The target is PhnH from Aestuariivirga sp., a protein of the C-P lyase system with which bacteria break down phosphonates. The sequence used here may be one domain of it.

Target sequence: MIEHTFANVSVDSAQTFRAIMQAMARPGTRQPVNATLSAPEPLLDSTAATALTLCDFQTPIWLGPGLDHDNIQRYLRFHTGAPIVKQPHEALFALLLSGCDIPSPAQFAQGTHEYPDRSATLIVQATGLVGETVTLCGPGITMPRVFGVAELTQSFWSAMAINHAGFPLGVDAVFTAPGLIAALPRSTAIRLKEAV

The binder is an 84-residue helical minibinder, starting from this sequence: DIYDALMDQLRRLSRETLEELEKALEDLPADEAEEKLEEIAEERGDEDLKELLELYREHKHNFKRLFIKGAKIVIKEEEEEEEE

Backbone model:
């Protein structure tokens, strides 16, 4: 059943937008998202709130493995008007599951020097924003910050490090979990623990 | 912090200026949008737009889409208030 957008549309959307901007401004910090939606499973309310706040009819959405369900497609089309696209490079927003295959950042829209706003944003849904898999540095980070996301692999973090090396081109990431978001802009440097 | 700065500055703009800002950011490359908005601010003596452009210059490579989204939100809020 496709249930709901925000319970109080203007207030909840503004609160979610604030949380997204704070997460982007202070990468790796966990920001509360208190939207109460009955998002279609397996979509979390935090993921739905993020998508409904950011997406509109001008922003194509790609749905990754585990989220490409008819009920989720109908939900997003109805509430955002966004087209659902078949290829990662066609999208400005991708909804992804941390426990599933995630295409390399390079497969998504990278933007250009002239049009930095035409890069993709990856919205990665996870069961938790937990672990100390990487250390983050860069704008908005006063002391190196440990960070982790459940079920993301070393290959994901390696790919995001390569993504940062292409700054100002590249993708941004927003990670969602129950009641929480965090972000990893393309401007944030990532140090990985050594791989085996 | 950046949310408060952006949204407060956007809400100071006239409806006409806000719509021109949103269209310029949507349609133009980042540097050309800045130049066009600078011309508008100078021609009209618009100090509120000049302040917003300072914030834009600091953040245009990372936050341009969020600036566009912020502008659209304020436009929509004003439309809803007018209908009430």
């Amino acid at each position: 059943m496709i249930e709901h957008t925000f319970a109080n549309v203007s207030v909840d959307s503004a609160q979610t937008f604030r949380a997204i901007m704070q997460a982007m401004a202070r990468p790796g910090t966990r920001q509360p998202v208190n939207a109460t939606l009955s998002a279609p499973e397996p979509l979390l309310d935090s993921t739905a709130a993020t998508a409904l706040t950011l997406c509109d009819f001008q922003t194509p959405i790609w749905l990754g493995p585990g989220l490409d369900h008819d009920n989720i497609q109908r939900y997003l089309r109805f509430h955002t008007g966004a087209p659902i696209v078949k290829q990662p490079h066609e999208a400005l927003f991708a909804l992804l599951l941390s426990g599933c295959d995630i295409p390399s950042p390079a497969q998504f829209a990278q933007g250009t020097h002239e049009y930095p706003d035409r890069s993709a944003t990856l919205i990665v849904q996870a069961t938790g924003l937990v672990g100390e898999t990487v250390t983050l540095c860069g704008p908005g980070i006063t002391m190196p910050r440990v960070f982790g996301v459940a079920e993301l692999t070393q290959s994901f973090w390696s790919a995001m490090a390569i993504n940062h090396a292409g700054f100002p081109l590249g993708v941004d990431a927003v990670f969602t979990a129950p009641g929480l978001i965090a972000a990893l802009p393309r401007s944030t440097a990532i140090r990985l623990k050594e791989a085996v | 912090d950046i949310y408060d700065a952006l949204m407060d500055q956007l809400r100071r703009l006239s409806r006409e200026t806000l719509e021109e800002l949103e269209k310029a950011l949507e349609d133009l490359p980042a540097d050309e949008a800045e130049e066009k908005l600078e011309e508008i601010a100078e021609e009209r003596g618009d100090e509120d737009l000049k302040e917003l452009l300072e914030l834009y210059r600091e953040h245009k490579h990372n936050f341009k889409r969020l600036f566009i989204k912020g502008a659209k939100i304020v436009i929509k809020e004003e439309e809803e208030e007018e209908e009430e």

The site on the target includes a helical face bearing Phe17, Arg18, Met21, Met24 and Ala25, an adjoining loop from Glu114 to Ser119, and further loops around Asp56, Phe167 and Ser187. All structures and outcomes described here come from computation, and no affinity has been measured. Each mutant is made from the current lead, initially the starting design, and compared with it.

## Mutant 1: Y3F

Tyr3, in the binder's first helix, rests against target Phe17, Arg18 and Met21. Introduced into the current lead, Y3F produces no net change in predicted binding, and it is not kept. Phenylalanine meets the same residues, which suggests that the ring makes the contact and the hydroxyl adds little.

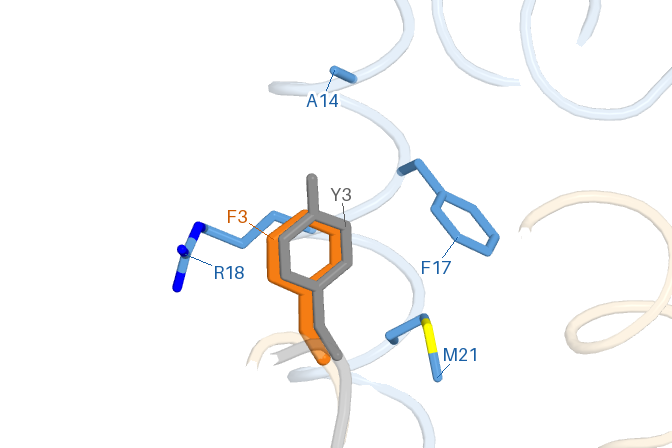
The Y3F edit beside target Ala14, Phe17, Arg18 and Met21, with the old side chain in gray, the new one in orange and target residues in blue. Dashes in these pictures mark polar contacts in a single prediction; the description keeps to bonds found in a majority of the models.

## Mutant 2: G70M

Gly70, in the binder's fourth helix, only grazes target Phe17. After G70M, the computed affinity is lower, and the edit is dropped.

Methionine reaches target Phe17 and Met21, but its neighbours rearrange. Binder Leu6 loses Met21, and binder Lys69 gives up its hydrogen bond to the target Thr53 backbone and replaces binder Lys72 as the partner of target Asp56. The added bulk probably crowds a patch that is already filled.

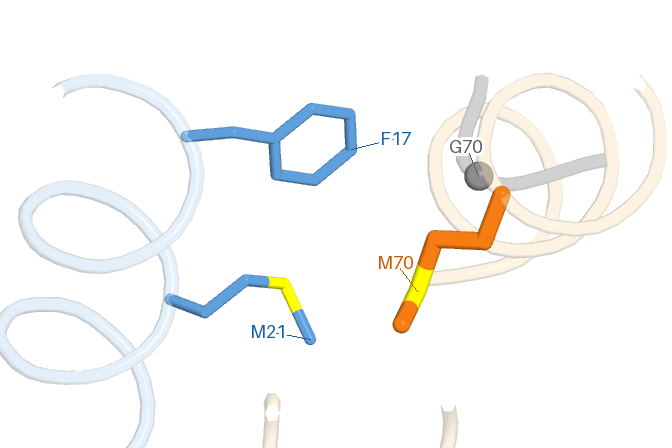
The G70M edit with target Phe17 and Met21.

## Mutant 3: A30V

Ala30, in the binder's third helix, forms a backbone-to-backbone hydrogen bond with target Glu114 and lies against target Pro116. The A30V variant shows a predicted gain in affinity and becomes the current lead.

Valine keeps both interactions, and the backbone of binder Asp27 gains a hydrogen bond to target Tyr115. A slightly larger nonpolar side chain may cover the proline ring better and settle the binder against this loop.

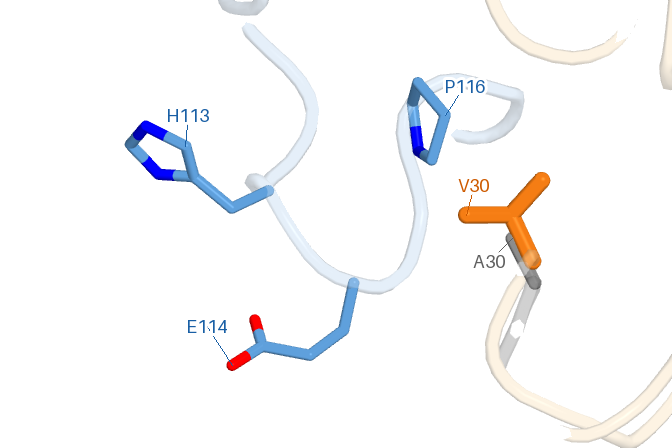
The A30V edit with target His113, Glu114 and Pro116.

## Mutant 4: H61Y/K64M

Both positions lie in the binder's fourth helix. His61 contacts target Phe167, while Lys64 lies along target Asp117 and forms a salt bridge with it. Following H61Y/K64M, the binder is predicted to bind more strongly, and both edits join A30V in the current lead.

Tyr61 spans target Pro116, Phe167 and Pro168, and Met64 touches Pro116 as well as Asp117. Binder Ile2 also gains contact with target Gln22. Aromatic and aliphatic groups pack well on proline rings, so covering this nonpolar patch plausibly outweighs the lost salt bridge. Neither edit is tested alone, so the credit belongs to the pair.

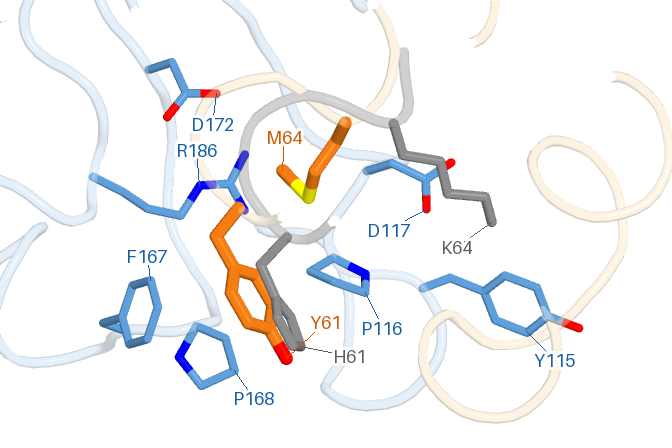
The H61Y/K64M edits with target residues including Pro116, Asp117, Phe167 and Pro168.

## Mutant 5: L6E

Leu6, in the binder's first helix, sits against target Met21. As a result of L6E, predicted affinity decreases sharply, and leucine stays. Glutamate still reaches Met21, but a methionine offers nothing to compensate its charge. The likely cost is that of stripping water from a carboxylate in nonpolar surroundings.

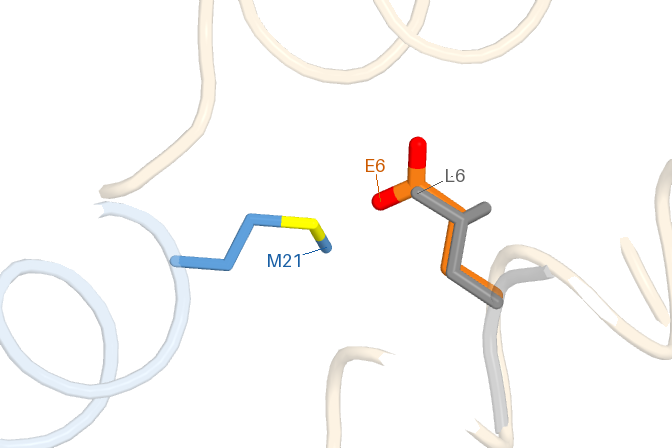
The L6E edit with target Met21.

## Mutant 6: L25E

Leu25, in the binder's second helix, makes only marginal contact with target Asp117. Judged against the current lead, the L25E variant's modelled hold on the target is much looser, and it is set aside.

The glutamate brings a negative charge near Asp117, and binder Tyr61 loses contact with target Pro116. Repulsion is a likely cause, and removing a leucine may also disturb the binder's own packing.

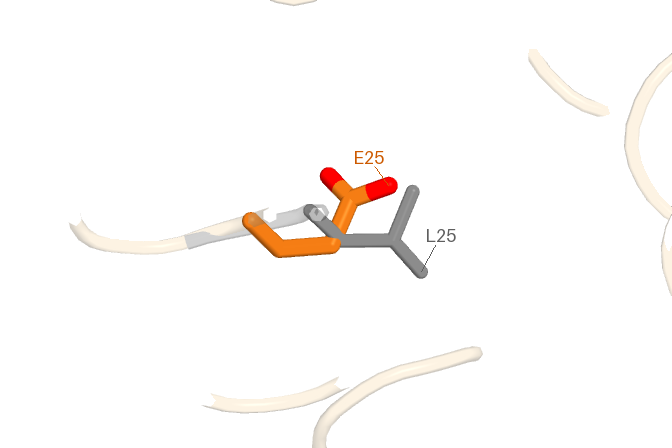
The L25E edit, with no target residue close enough to be drawn.

## Mutant 7: E26H/L66I

Glu26, in the binder's second helix, hydrogen-bonds through its backbone to target Arg118. Leu66, in the fourth, nestles among target Phe17, Ile20, Met21 and Met24. Introduced into the current lead, E26H/L66I produces a large loss in predicted binding, and neither edit is retained.

His26 trades Arg118 for packing and a hydrogen bond with target Gln58, while Ile66 keeps Phe17 and Met21 but loses Ile20 and Met24. Binder Phe63 also loses Met21, and binder Asp27 its bond to target Tyr115. Isoleucine branches closer to the backbone and may fill the hydrophobic patch less well, but either edit could be responsible.

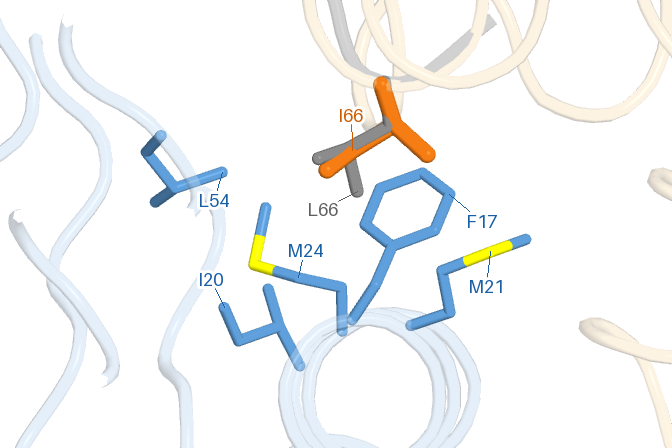
The L66I edit with target Phe17, Ile20, Met21, Met24 and Leu54.

## Mutant 8: N62D

Asn62, in the binder's fourth helix, touches target Pro185 and hydrogen-bonds to target Ser187. After N62D, the predicted affinity is higher, and the edit is added to the current lead.

Aspartate keeps these contacts and gains a hydrogen bond to the Ser187 backbone. A carboxylate is a good acceptor for both a serine hydroxyl and a backbone amide. This appears to outweigh the like charge of nearby target Asp172 and the loss of contact between binder Leu66 and target Ile20.

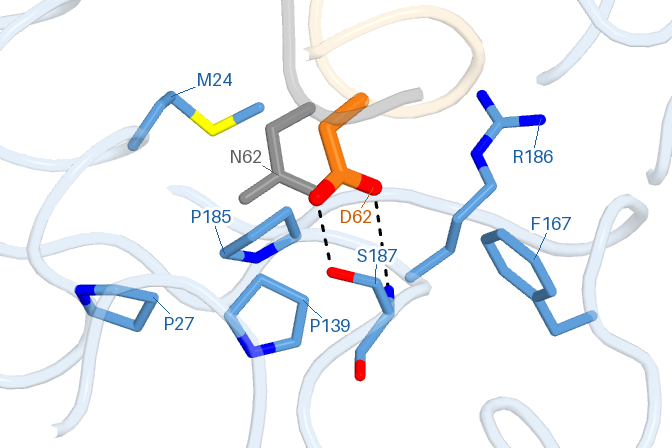
The N62D edit with target residues including Pro185, Arg186 and Ser187.

## Mutant 9: D4W

Asp4, in the binder's first helix, forms a salt bridge with target Arg18. The D4W variant shows essentially no change in computed affinity and is not adopted. Tryptophan only brushes Arg18, so the salt bridge seems dispensable, perhaps because water competes for both charges.

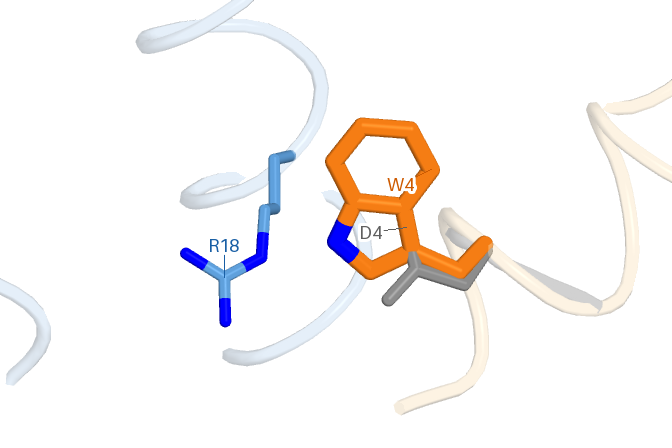
The D4W edit with target Arg18.

## Mutant 10: D48N/I73M

In the binder's fourth helix, Asp48 has no persistent target contact and Ile73 leans on target Phe17. Following D48N/I73M, the binder is expected to bind about as strongly as before, and the current lead stands.

Asn48 likewise makes no lasting contact, and Met73 still meets Phe17, although binder Ile2 loses its backbone hydrogen bond to target Gln22. This side of the Phe17 ring seems to accept either nonpolar side chain.

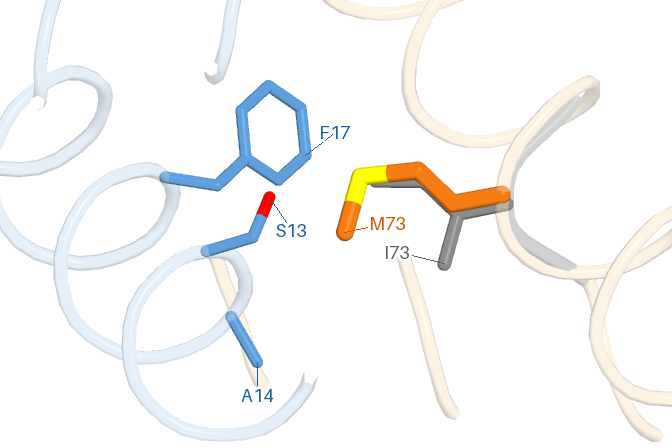
The I73M edit with target Ser13, Ala14 and Phe17.

## Mutant 11: F63W

Phe63, in the binder's fourth helix, lies over target Met21, Met24 and Ala25. As a result of F63W, modelled affinity decreases steeply, and phenylalanine is kept.

Tryptophan touches the same residues, but the surrounding helix changes its contacts: binder Tyr61 and Asp62 pick up target Arg186, while binder Met64 loses target Pro116. The larger ring may push the helix out of its preferred position.

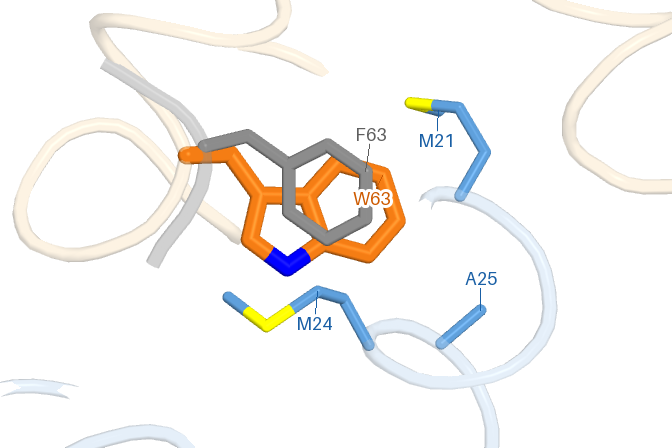
The F63W edit with target Met21, Met24 and Ala25.

## Mutant 12: I2Y/D8N

In the binder's first helix, Ile2 contacts target Met21, Gln22 and Ala25, and its backbone hydrogen-bonds to Gln22. Asp8 has no lasting target contact. Judged against the current lead, the I2Y/D8N variant's predicted hold is far looser, and both edits are discarded.

Tyr2 keeps the hydrogen bond and Ala25 but no longer packs against Met21 or Gln22, and Asn8 gains no contact. Binder Met64 also loses target Pro116, and binder Lys72 its bond to target Gln58. Position 2 is the likelier cause, though this mutant cannot separate the edits.

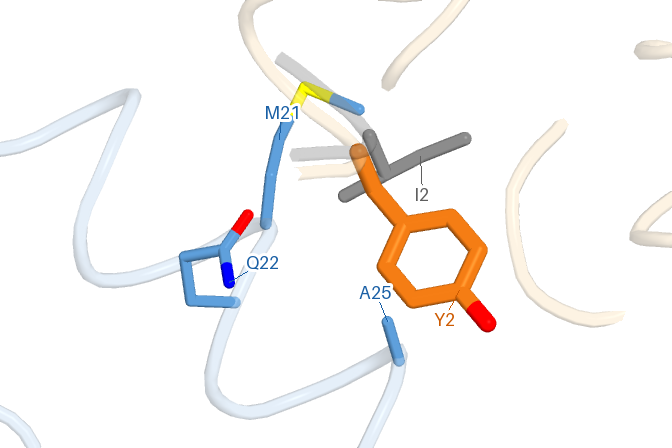
The I2Y edit of this double mutant with target Met21, Gln22 and Ala25.

## Mutant 13: I2Y

Binder Ile2, which sits on target Met21, Gln22 and Ala25, is now replaced alone. Introduced into the current lead, I2Y produces a large loss in computed binding and is not carried forward.

The tyrosine edit is therefore sufficient for a large loss without D8N. Here the ring retains Met21 and Ala25, and the packing against Gln22 is lost in both mutants. A long, flat ring probably fits this spot less well than compact isoleucine.

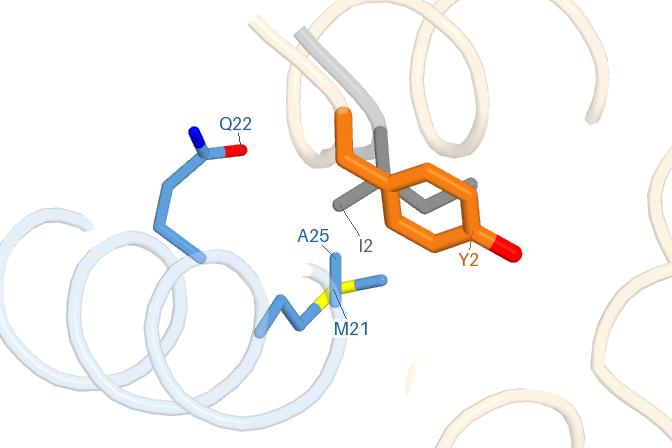
The single I2Y edit with target Met21, Gln22 and Ala25.

## Mutant 14: H59R

His59, in the binder's fourth helix, has no consistent contact with the target. After H59R, the predicted affinity is much lower, and histidine stays.

Arginine hydrogen-bonds to the backbone of target Met24 and Ala25 and touches Ala25 and Pro139. These added contacts do not explain the loss. One possibility is that they fail to repay the cost of confining a flexible, charged side chain.

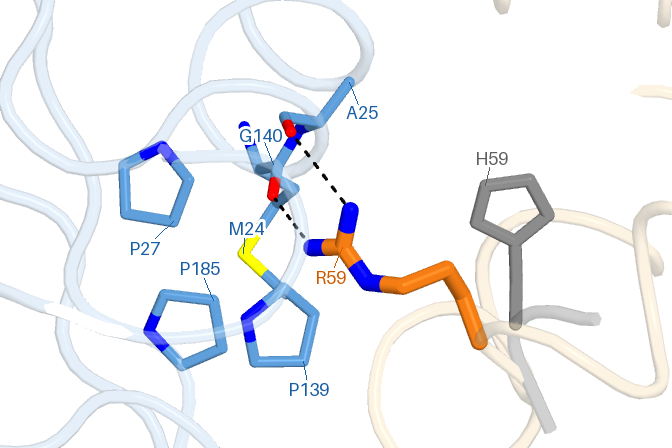
The H59R edit with target residues including Met24, Ala25 and Pro139.

## Mutant 15: H59R/F63V

The edit at binder His59, which makes no steady target contact, is paired with one at binder Phe63, which covers target Met21, Met24 and Ala25. The H59R/F63V variant shows a large predicted loss in affinity, and the current lead is unchanged.

Arg59 reaches the target Met24 backbone and Pro139, while Val63 only skims Met24, and binder Ile2 loses target Gln22. Valine probably leaves the hydrophobic patch underfilled, but H59R alone already gives a large loss, so the effect of F63V cannot be isolated.

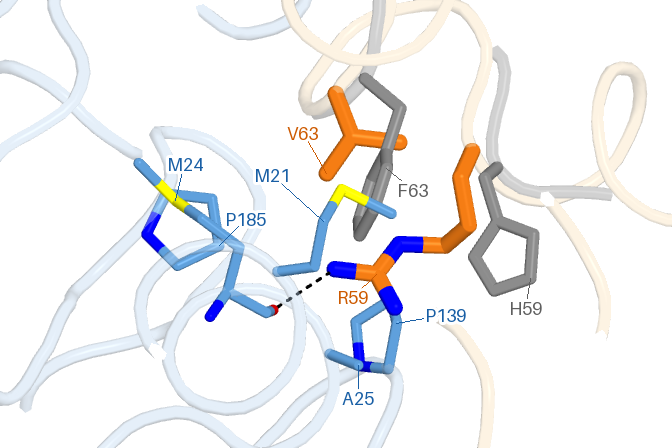
The H59R/F63V edits with target Met21, Met24, Ala25, Pro139 and Pro185.

## The resulting design

The best design overall carries A30V/H61Y/N62D/K64M. Its predicted binding is far better than that of the starting design, and its interface is modelled with confidence.

Final sequence: DIYDALMDQLRRLSRETLEELEKALEDLPVDEAEEKLEEIAEERGDEDLKELLELYREHKYDFMRLFIKGAKIVIKEEEEEEEE

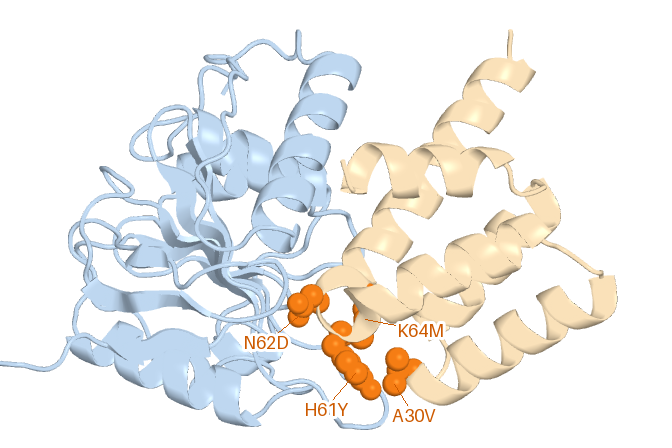
The final complex, with the target in pale blue, the binder in pale orange and the side chains that differ from the start as orange spheres.

## What the target wants

The predictions favor a closely fitted nonpolar cover for target Phe17, Met21, Met24 and Ala25, supplied by binder Ile2, Tyr3, Leu6, Phe63, Leu66 and Ile73. Position 3 accepts either tyrosine or phenylalanine, and position 73 appears to accept methionine. They also favor nonpolar packing around target Pro116, Phe167 and Pro168, from valine at binder position 30 and the combination of tyrosine at 61 with methionine at 64.

Among the polar contacts, aspartate at binder position 62 is preferred to asparagine for bonding to target Ser187. Binder Arg65 bonds to the backbone of the target's Asp117 loop, Lys69 to the Thr53 backbone, and Lys72 to Asp56 and Gln58, although none of these binder residues is edited. The salt bridge from binder Asp4 to target Arg18 appears optional.

The predictions disfavor extra bulk against the hydrophobic helical face (binder Tyr2, Trp63 or Met70), glutamate at binder position 6 beside target Met21 or at 25 near target Asp117, and arginine at binder position 59.